The surface that this nanobody covered was a patch of loops on restriction endonuclease subunit S from Enterobacterales, where leucine, isoleucine, proline and alanine lay among a few charged side chains. The target sequence may be just one domain of the protein.

Target: MSWPMVKLGDVLSIIRGITFKPNDQVEPLSEGSTIVMRTKNVQRSGLDISDLIAVPNSFIKRDEQYLRPEDMLISSANSWDLVGKISFIEKLPANSTAGGFISIIRAKKEKVIPKYLYYWLPLEHT

Starting nanobody: EVQLVESGGGVVQPGGSLRLSCVASRIDFSDYAMAWYRQTPGNQRDWLATITYDDQTKYADSVKGRFTVSRDNAKNTVYLQMNSLRPEDTALYYCRDLIRNYWGQGTLVTVSS

Predicted structure:
Amino acid sequence: MSWPMVKLGDVLSIIRGITFKPNDQVEPLSEGSTIVMRTKNVQRSGLDISDLIAVPNSFIKRDEQYLRPEDMLISSANSWDLVGKISFIEKLPANSTAGGFISIIRAKKEKVIPKYLYYWLPLEHT
Amino acid sequence: EVQLVESGGGVVQPGGSLRLSCVASRIDFSDYAMAWYRQTPGNQRDWLATITYDDQTKYADSVKGRFTVSRDNAKNTVYLQMNSLRPEDTALYYCRDLIRNYWGQGTLVTVSS
Repeated sequence: MSWPMVKLGDVLSIIRGITFKPNDQVEPLSEGSTIVMRTKNVQRSGLDISDLIAVPNSFIKRDEQYLRPEDMLISSANSWDLVGKISFIEKLPANSTAGGFISIIRAKKEKVIPKYLYYWLPLEHT
Repeated sequence: EVQLVESGGGVVQPGGSLRLSCVASRIDFSDYAMAWYRQTPGNQRDWLATITYDDQTKYADSVKGRFTVSRDNAKNTVYLQMNSLRPEDTALYYCRDLIRNYWGQGTLVTVSS
């Protein structure tokens, strides 16, 4: 079963990850770089930050594409059968964004407590 | 008001060492990346090193192997250990909270005989 996007729009925003090519990568943590979270960084236990990549800051076109604490990341390349594929962000290693196969799920603050939304999402499986 | 305050600058001979400190007040940086920069008169600030909340580090080529960035979250402090100092390391040194973009006022390091 997949989540209906219109039905969830009242309590959350979904922001698509940025598009980039391998040759666009720069050294992570260097000046003028933004970390890009990929599918390998998205783990059920949280973000795995042991192997990071980055792009120049110019690749982030909209402020909302920067990750924030309490965002959730989900691989958009997978179906909703994503056991172990949703990460709740508690901390960020540096300024960060999501890559092209990742969607950012962001709770609307006045509508829902973000941590409860994270636990609620897996329970919507049939 | 948020302040980052650098200290530990001074005059040192070539080949010497200094340890700079950057203490944050009114904010907690324990979950945030911190960085060091330096500036000579008439030039832009040069990035030197970055440290993540989980102690991953990156250095500019000009200081790699000589400078070490570290943090002590209990003291809300980030450090820059500078070894094998050279006259070209003479500069005003700044710390920065990368995500929230706070800057310190700088501490002066002079390397001369």

Residues are numbered sequentially along each chain, without an antibody numbering scheme. Every structure and every effect on binding came from a model that predicted and scored the complex, and nothing was measured.

In the starting model, the binder's CDR2 loop made most of the contacts, around the target's L29, I49 and K91 to P93. CDR1 reached the target's K91 and A94, CDR3 also met A94, and the framework residues Y37 and W47 lay against the target's E31. Each variant was built on the best design so far and compared with it.

## Variant 1: positions 31, 54 and 100

The swaps D31L, D54N and R100D together ranked lower than the start. In CDR1, D31 had formed a salt bridge with the target's K91, which leucine cannot do. D54 in CDR2 had rested on the target's I49, while R100 in CDR3 had no consistent partner. The model could not place this variant reliably, so its new contacts were unknown.

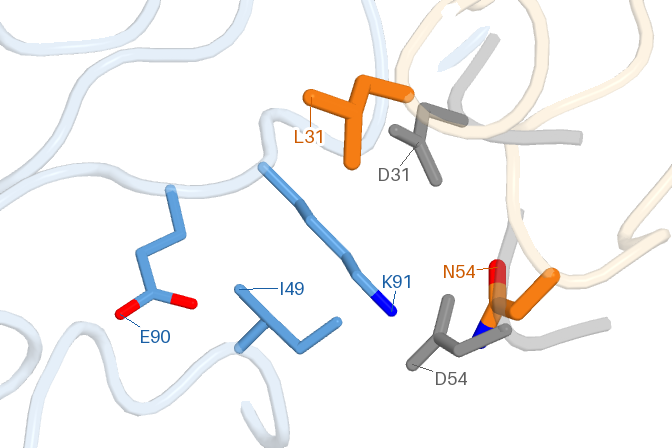
D31L and D54N near the target's I49, E90 and K91, with old side chains in gray, new ones in orange and target residues in blue. The close-ups each come from a single predicted structure, whose polar contacts are dashed; only those that persist from model to model count as bonds in the text.

## Variant 2: positions 52, 58 and 99

With T52N, K58N and I99T, the design was far inferior by the score. T52 had leaned on the target's L29 and P93, K58 on its L29 and E27, and I99 on its A94. The swaps removed a salt bridge to E27 and made two greasy contacts more polar, which may explain why no dependable complex emerged.

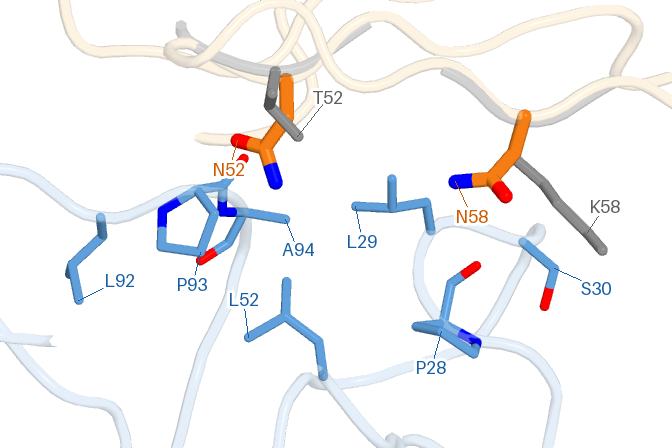
T52N and K58N beside the target's L29, S30 and P93.

## Variant 3: positions 31 and 99

Pairing D31E with I99Y ranked much lower. Glutamate kept the charge that faced the target's K91, adding only one carbon. Tyrosine was the bigger change, putting a ring where isoleucine had met the target's small A94. Crowding there was plausible, but the uncertain docking could not confirm it.

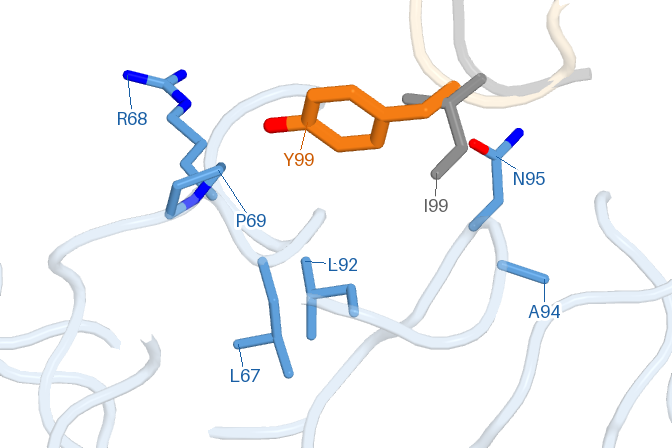
I99Y among the target's P69, L92, A94 and N95.

## Variant 4: positions 31 and 54

D31L and D54N, this time with R100 kept, ranked far lower than the start. Again the salt bridge partner for the target's K91 was gone, the residue beside its I49 was neutralized, and the placement was unreliable. The drop had been milder with R100D included, for reasons the contacts did not explain.

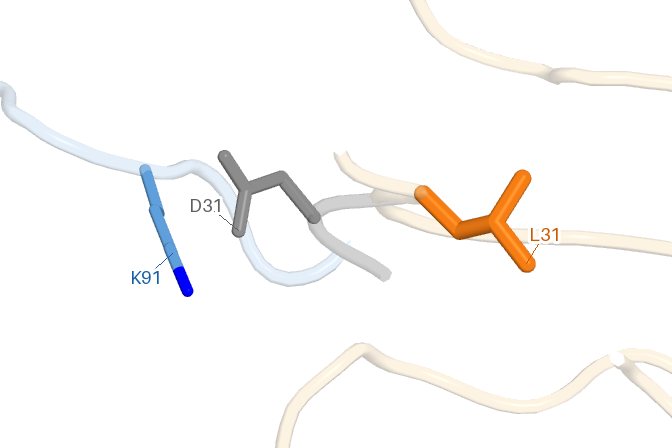
D31L facing the target's K91.

## Variant 5: positions 54 and 99

Combining D54N with I99L left the score about level. Asparagine lay against the target's I49 as aspartate had, so that contact did not seem to need a charge. Leucine kept the target's A94 and also reached its L92 and N95. The wider contact came with no net gain, and neither swap was carried forward.

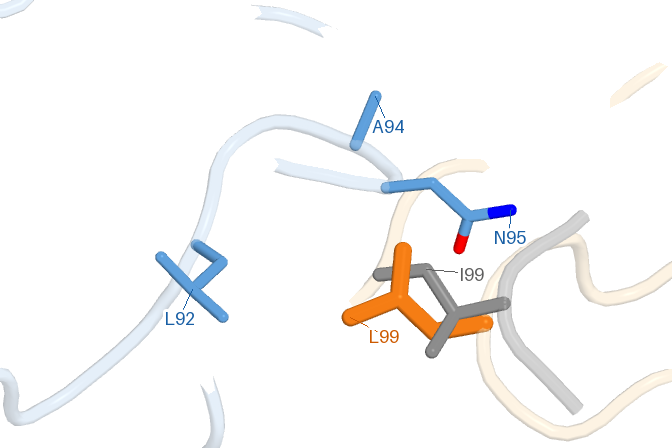
I99L with the target's L92, A94 and N95.

## Variant 6: positions 53 and 98

A variant carrying Y53W and L98T was markedly inferior by the score. Y53 had sat against the target's I49, K91, L92 and P93, whereas L98 in CDR3 only grazed its N95. Tryptophan's larger ring may have fitted that site poorly, although without a trustworthy model the threonine could not be excused.

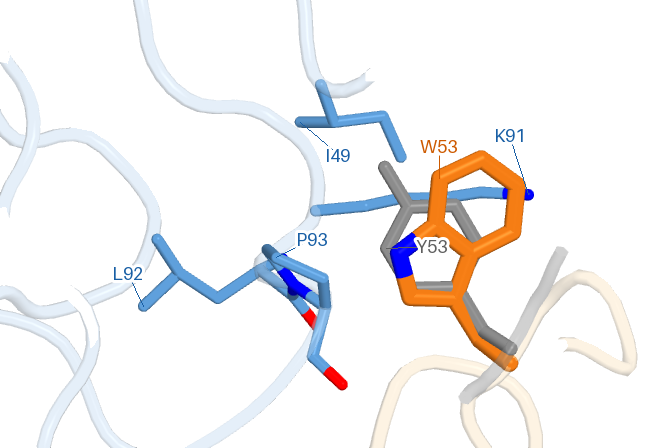
Y53W amid the target's I49, K91, L92 and P93.

## Variant 7: positions 54 and 58

D54L and K58D sent the design far down the ranking. Leucine might have suited the target's hydrophobic I49, but aspartate replaced a salt bridge to the target's E27 with a like charge. Repulsion was a reasonable guess, though the model settled on no clear arrangement.

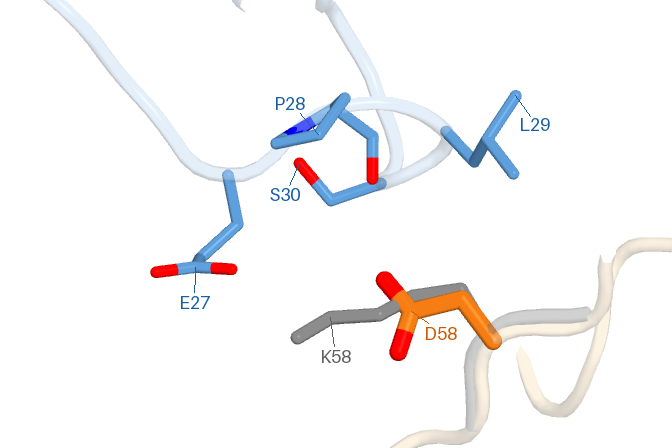
K58D near the target's E27, P28, L29 and S30.

## Variant 8: positions 31, 50 and 52

Next came D31N, T50R and T52G, which ranked far lower. Asparagine removed the charge opposite the target's K91. In CDR2, a long arginine replaced the threonine that had hydrogen-bonded to the backbone of the target's L29, and glycine left no side chain to cover its L29 and P93. Any of these could have caused the loss of a well-defined complex.

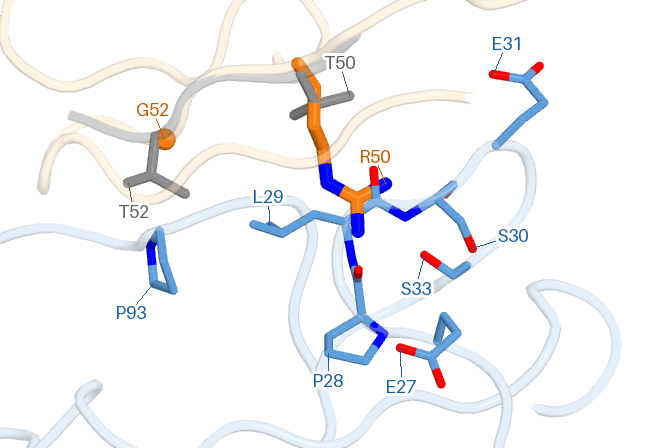
T50R and T52G around the target's L29, E31 and P93.

## Variant 9: positions 53, 54 and 57

The score placed Y53G, D54E and T57Y far below the start. Glycine deleted the ring spanning the target's I49 and K91 to P93, probably the costliest change. The acid beside I49 also grew longer, and a bulky ring replaced T57, which had just brushed the target's L29. Where this binder sat was left unresolved.

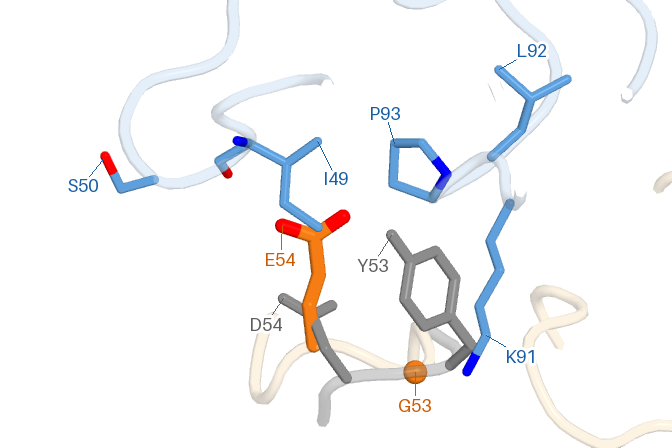
Y53G and D54E by the target's I49, K91, L92 and P93.

## Variant 10: positions 50, 53 and 57

T50V, Y53D and T57Y proved greatly inferior by the score. Valine has threonine's shape but lacks its hydroxyl, the likely link to the backbone of the target's L29. Aspartate put a short, charged group against the target's largely nonpolar I49, L92 and P93. With the tyrosine at 57 added and no firm docking, the effects were inseparable.

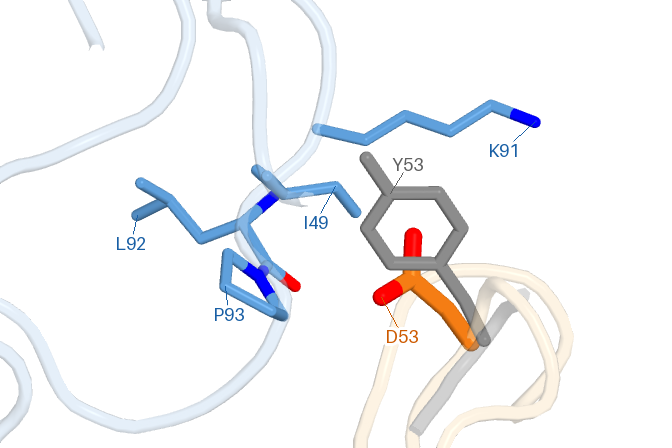
Y53D opposite the target's I49, K91, L92 and P93.

## Variant 11: positions 33, 50 and 54

A much lower rank followed A33G, T50S and D54P. The first two each removed a methyl group, from residues touching the target's A94 and L29 respectively. Proline, next to the target's I49, would constrain the CDR2 backbone. Thinner packing or a reshaped loop might explain why the model found no convincing fit.

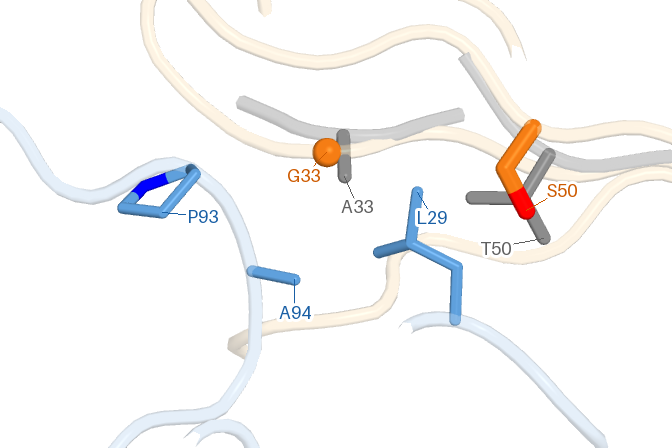
T50S and A33G alongside the target's L29, P93 and A94.

## Variant 12: positions 31 and 58

D31L combined with K58G ranked far higher and became the best design so far. Both salt bridges, to the target's K91 and E27, disappeared. L31 made no lasting contact, and G58 only skimmed the target's L29. Elsewhere, the binder's Y32 settled against K91 and its I99 reached the target's P69, while Y37 lost its hydrogen bond to the target's E31 and T50 stopped packing against L29.

The contacts alone did not account for so large a gain. Since D31L had appeared in two losing variants, glycine was the likelier source, perhaps because removing a long side chain let the binder seat differently. K58G was never tried alone, however.

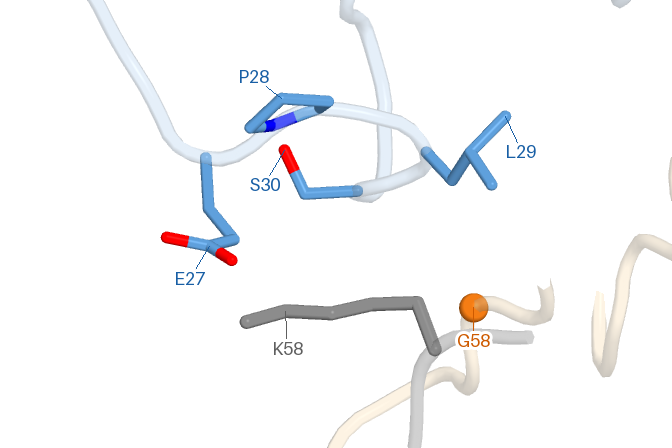
K58G next to the target's E27, P28, L29 and S30.

## Variant 13: positions 52, 57 and 58

Built on variant 12, T52Y, T57I and G58L were far inferior by the score. All three residues had been at or near the target's L29, with T52 also touching its P93. Each swap added hydrophobic bulk, possibly more than that corner could hold, and the complex became uncertain.

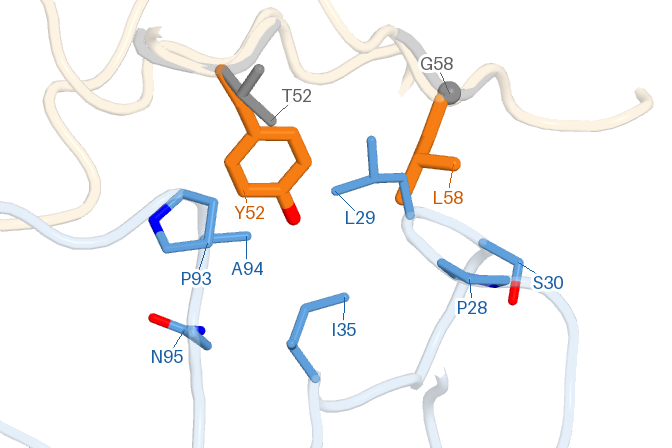
T52Y and G58L near the target's L29, S30 and P93.

## Variant 14: positions 32 and 58

Y32V with G58F ranked much lower than the best design so far. Valine removed the CDR1 ring that had come to rest on the target's K91, and phenylalanine filled the space beside the target's L29. Lost packing and crowding were both possible, with no credible docking to distinguish them.

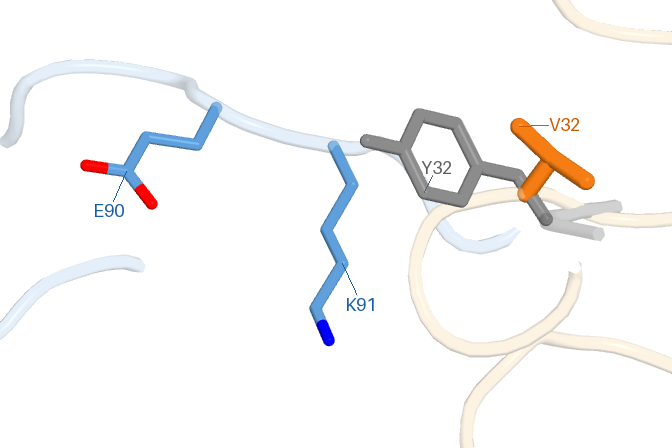
Y32V by the target's E90 and K91.

## Variant 15: positions 53 and 99

The ranking fell steeply with Y53Q and I99F. A flexible, polar glutamine replaced the broad ring over the target's I49 and K91 to P93. Meanwhile, a rigid ring replaced the isoleucine nestled among the target's P69, L92 and A94. Both seemed poor matches, though the new geometry could not be trusted.

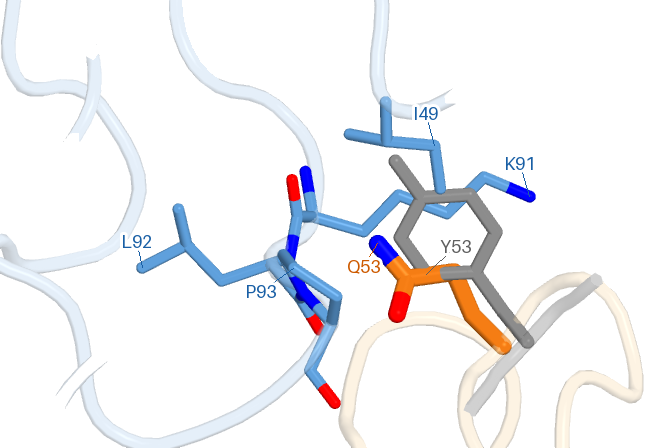
Y53Q facing the target's I49, K91, L92 and P93.

## Variant 16: positions 31, 56 and 100

L31D, Q56R and R100L together were superior by the score, making this the best design so far, with G58 retained. The restored aspartate renewed its salt bridge with the target's K91. In CDR2, arginine kept glutamine's hydrogen bond to the backbone of the target's I49 and also packed against that residue, presumably through its long carbon stem. Position 100 still had no regular partner.

The binder's A33 gained contact with the target's A94, while Y32 left K91 and D54 left I49. The salt bridge and the arginine's packing could both have helped, but no swap was isolated.

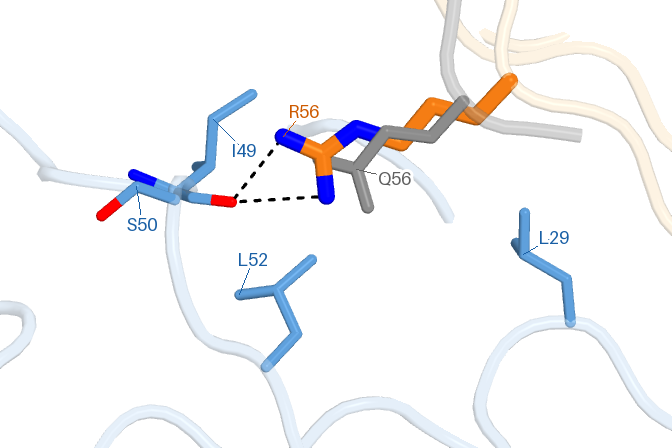
Q56R among the target's L29, I49, S50 and L52.

## Variant 17: positions 56 and 99

Against variant 16, R56E and I99Y ranked far lower. Glutamate's side chain cannot normally donate a hydrogen bond to a backbone carbonyl, as arginine probably did at the target's I49. Tyrosine again brought a ring to the target's P69, L92 and A94. Either could have left the binder without a definite position.

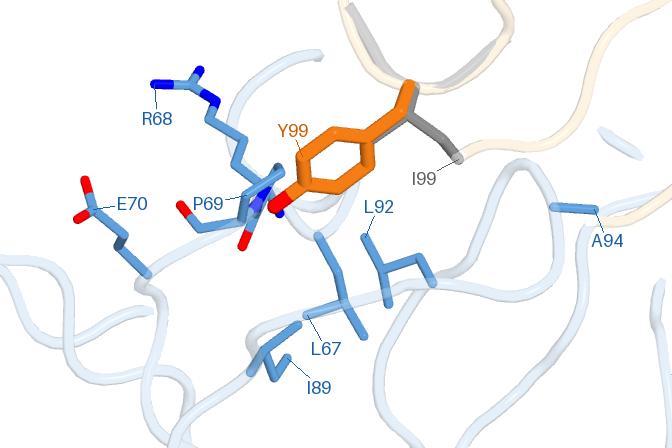
I99Y beside the target's P69, L92 and A94.

## Variant 18: positions 58 and 98

By the score, G58F plus L98R was much inferior. The old residues had only lightly touched the target, at L29 and N95 respectively. Light contact evidently did not guarantee freedom to change: a ring or a long charged chain may have lacked room, although the model was too unsure to show it.

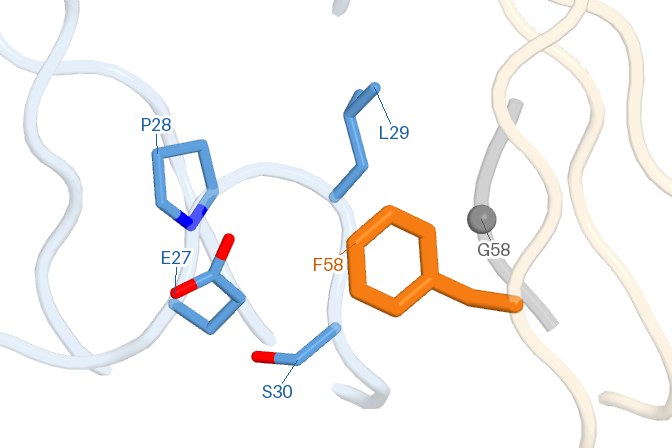
G58F near the target's E27, P28, L29 and S30.

## Variant 19: positions 58, 98 and 99

G58K, L98Q and I99F ranked far below the best design so far. Lysine's return offered the old salt bridge to the target's E27, but no reliable complex showed it forming. Glutamine added polarity near the target's N95, and phenylalanine added bulk by its P69, L92 and A94. The loss could not be pinned on one swap.

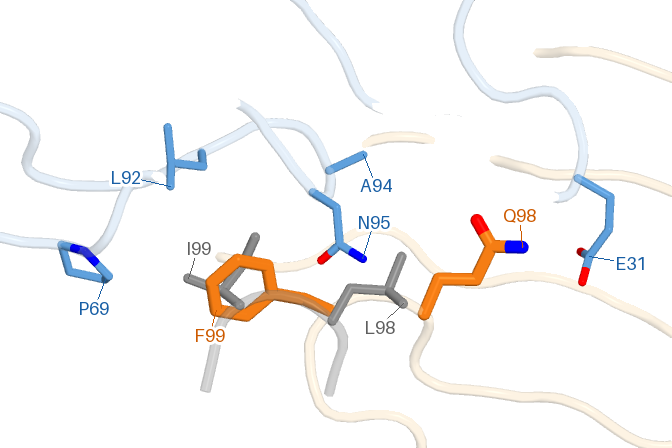
I99F and L98Q around the target's P69, L92, A94 and N95.

## What the predictions favored

The best design overall was variant 16, which differed from the start by Q56R, K58G and R100L. It ranked far higher than the start, and its predicted interface was moderately confident.

Final nanobody: EVQLVESGGGVVQPGGSLRLSCVASRIDFSDYAMAWYRQTPGNQRDWLATITYDDRTGYADSVKGRFTVSRDNAKNTVYLQMNSLRPEDTALYYCRDLILNYWGQGTLVTVSS

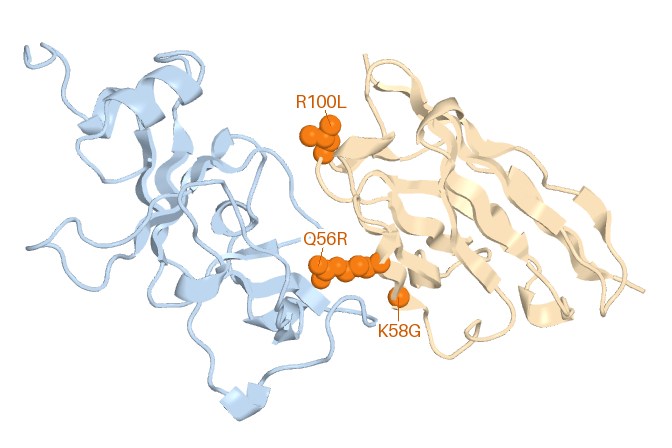
The whole final complex, with the target pale blue, the binder pale orange and side chains that differ from the start as orange spheres.

The predictions favored fitted, mostly nonpolar contacts on these loops. The binder's Y53 covered the target's I49 and K91 to P93, and a compact T52 met its L29 and P93. The binder's W47 lay along the target's L29 to E31, a small A33 met its A94, and I99 sat among its P69, L92 and A94. Leucine also appeared tolerable at 99.

Two polar links completed the interface. An arginine at binder position 56 hydrogen-bonded to the backbone of the target's I49, and an aspartate at 31 paired with its K91, although a high rank was possible without that bridge. Both improved designs had glycine at 58, so the bridge to the target's E27 was dispensable. L100 had no evident interface role.

Since every variant combined swaps, the warnings were inferences too. The predictions favored avoiding aromatic rings at binder position 99, bulky replacements for G58, acids at 56 or 58, polar residues at 98, and any of the tested replacements for T50, T52 or Y53.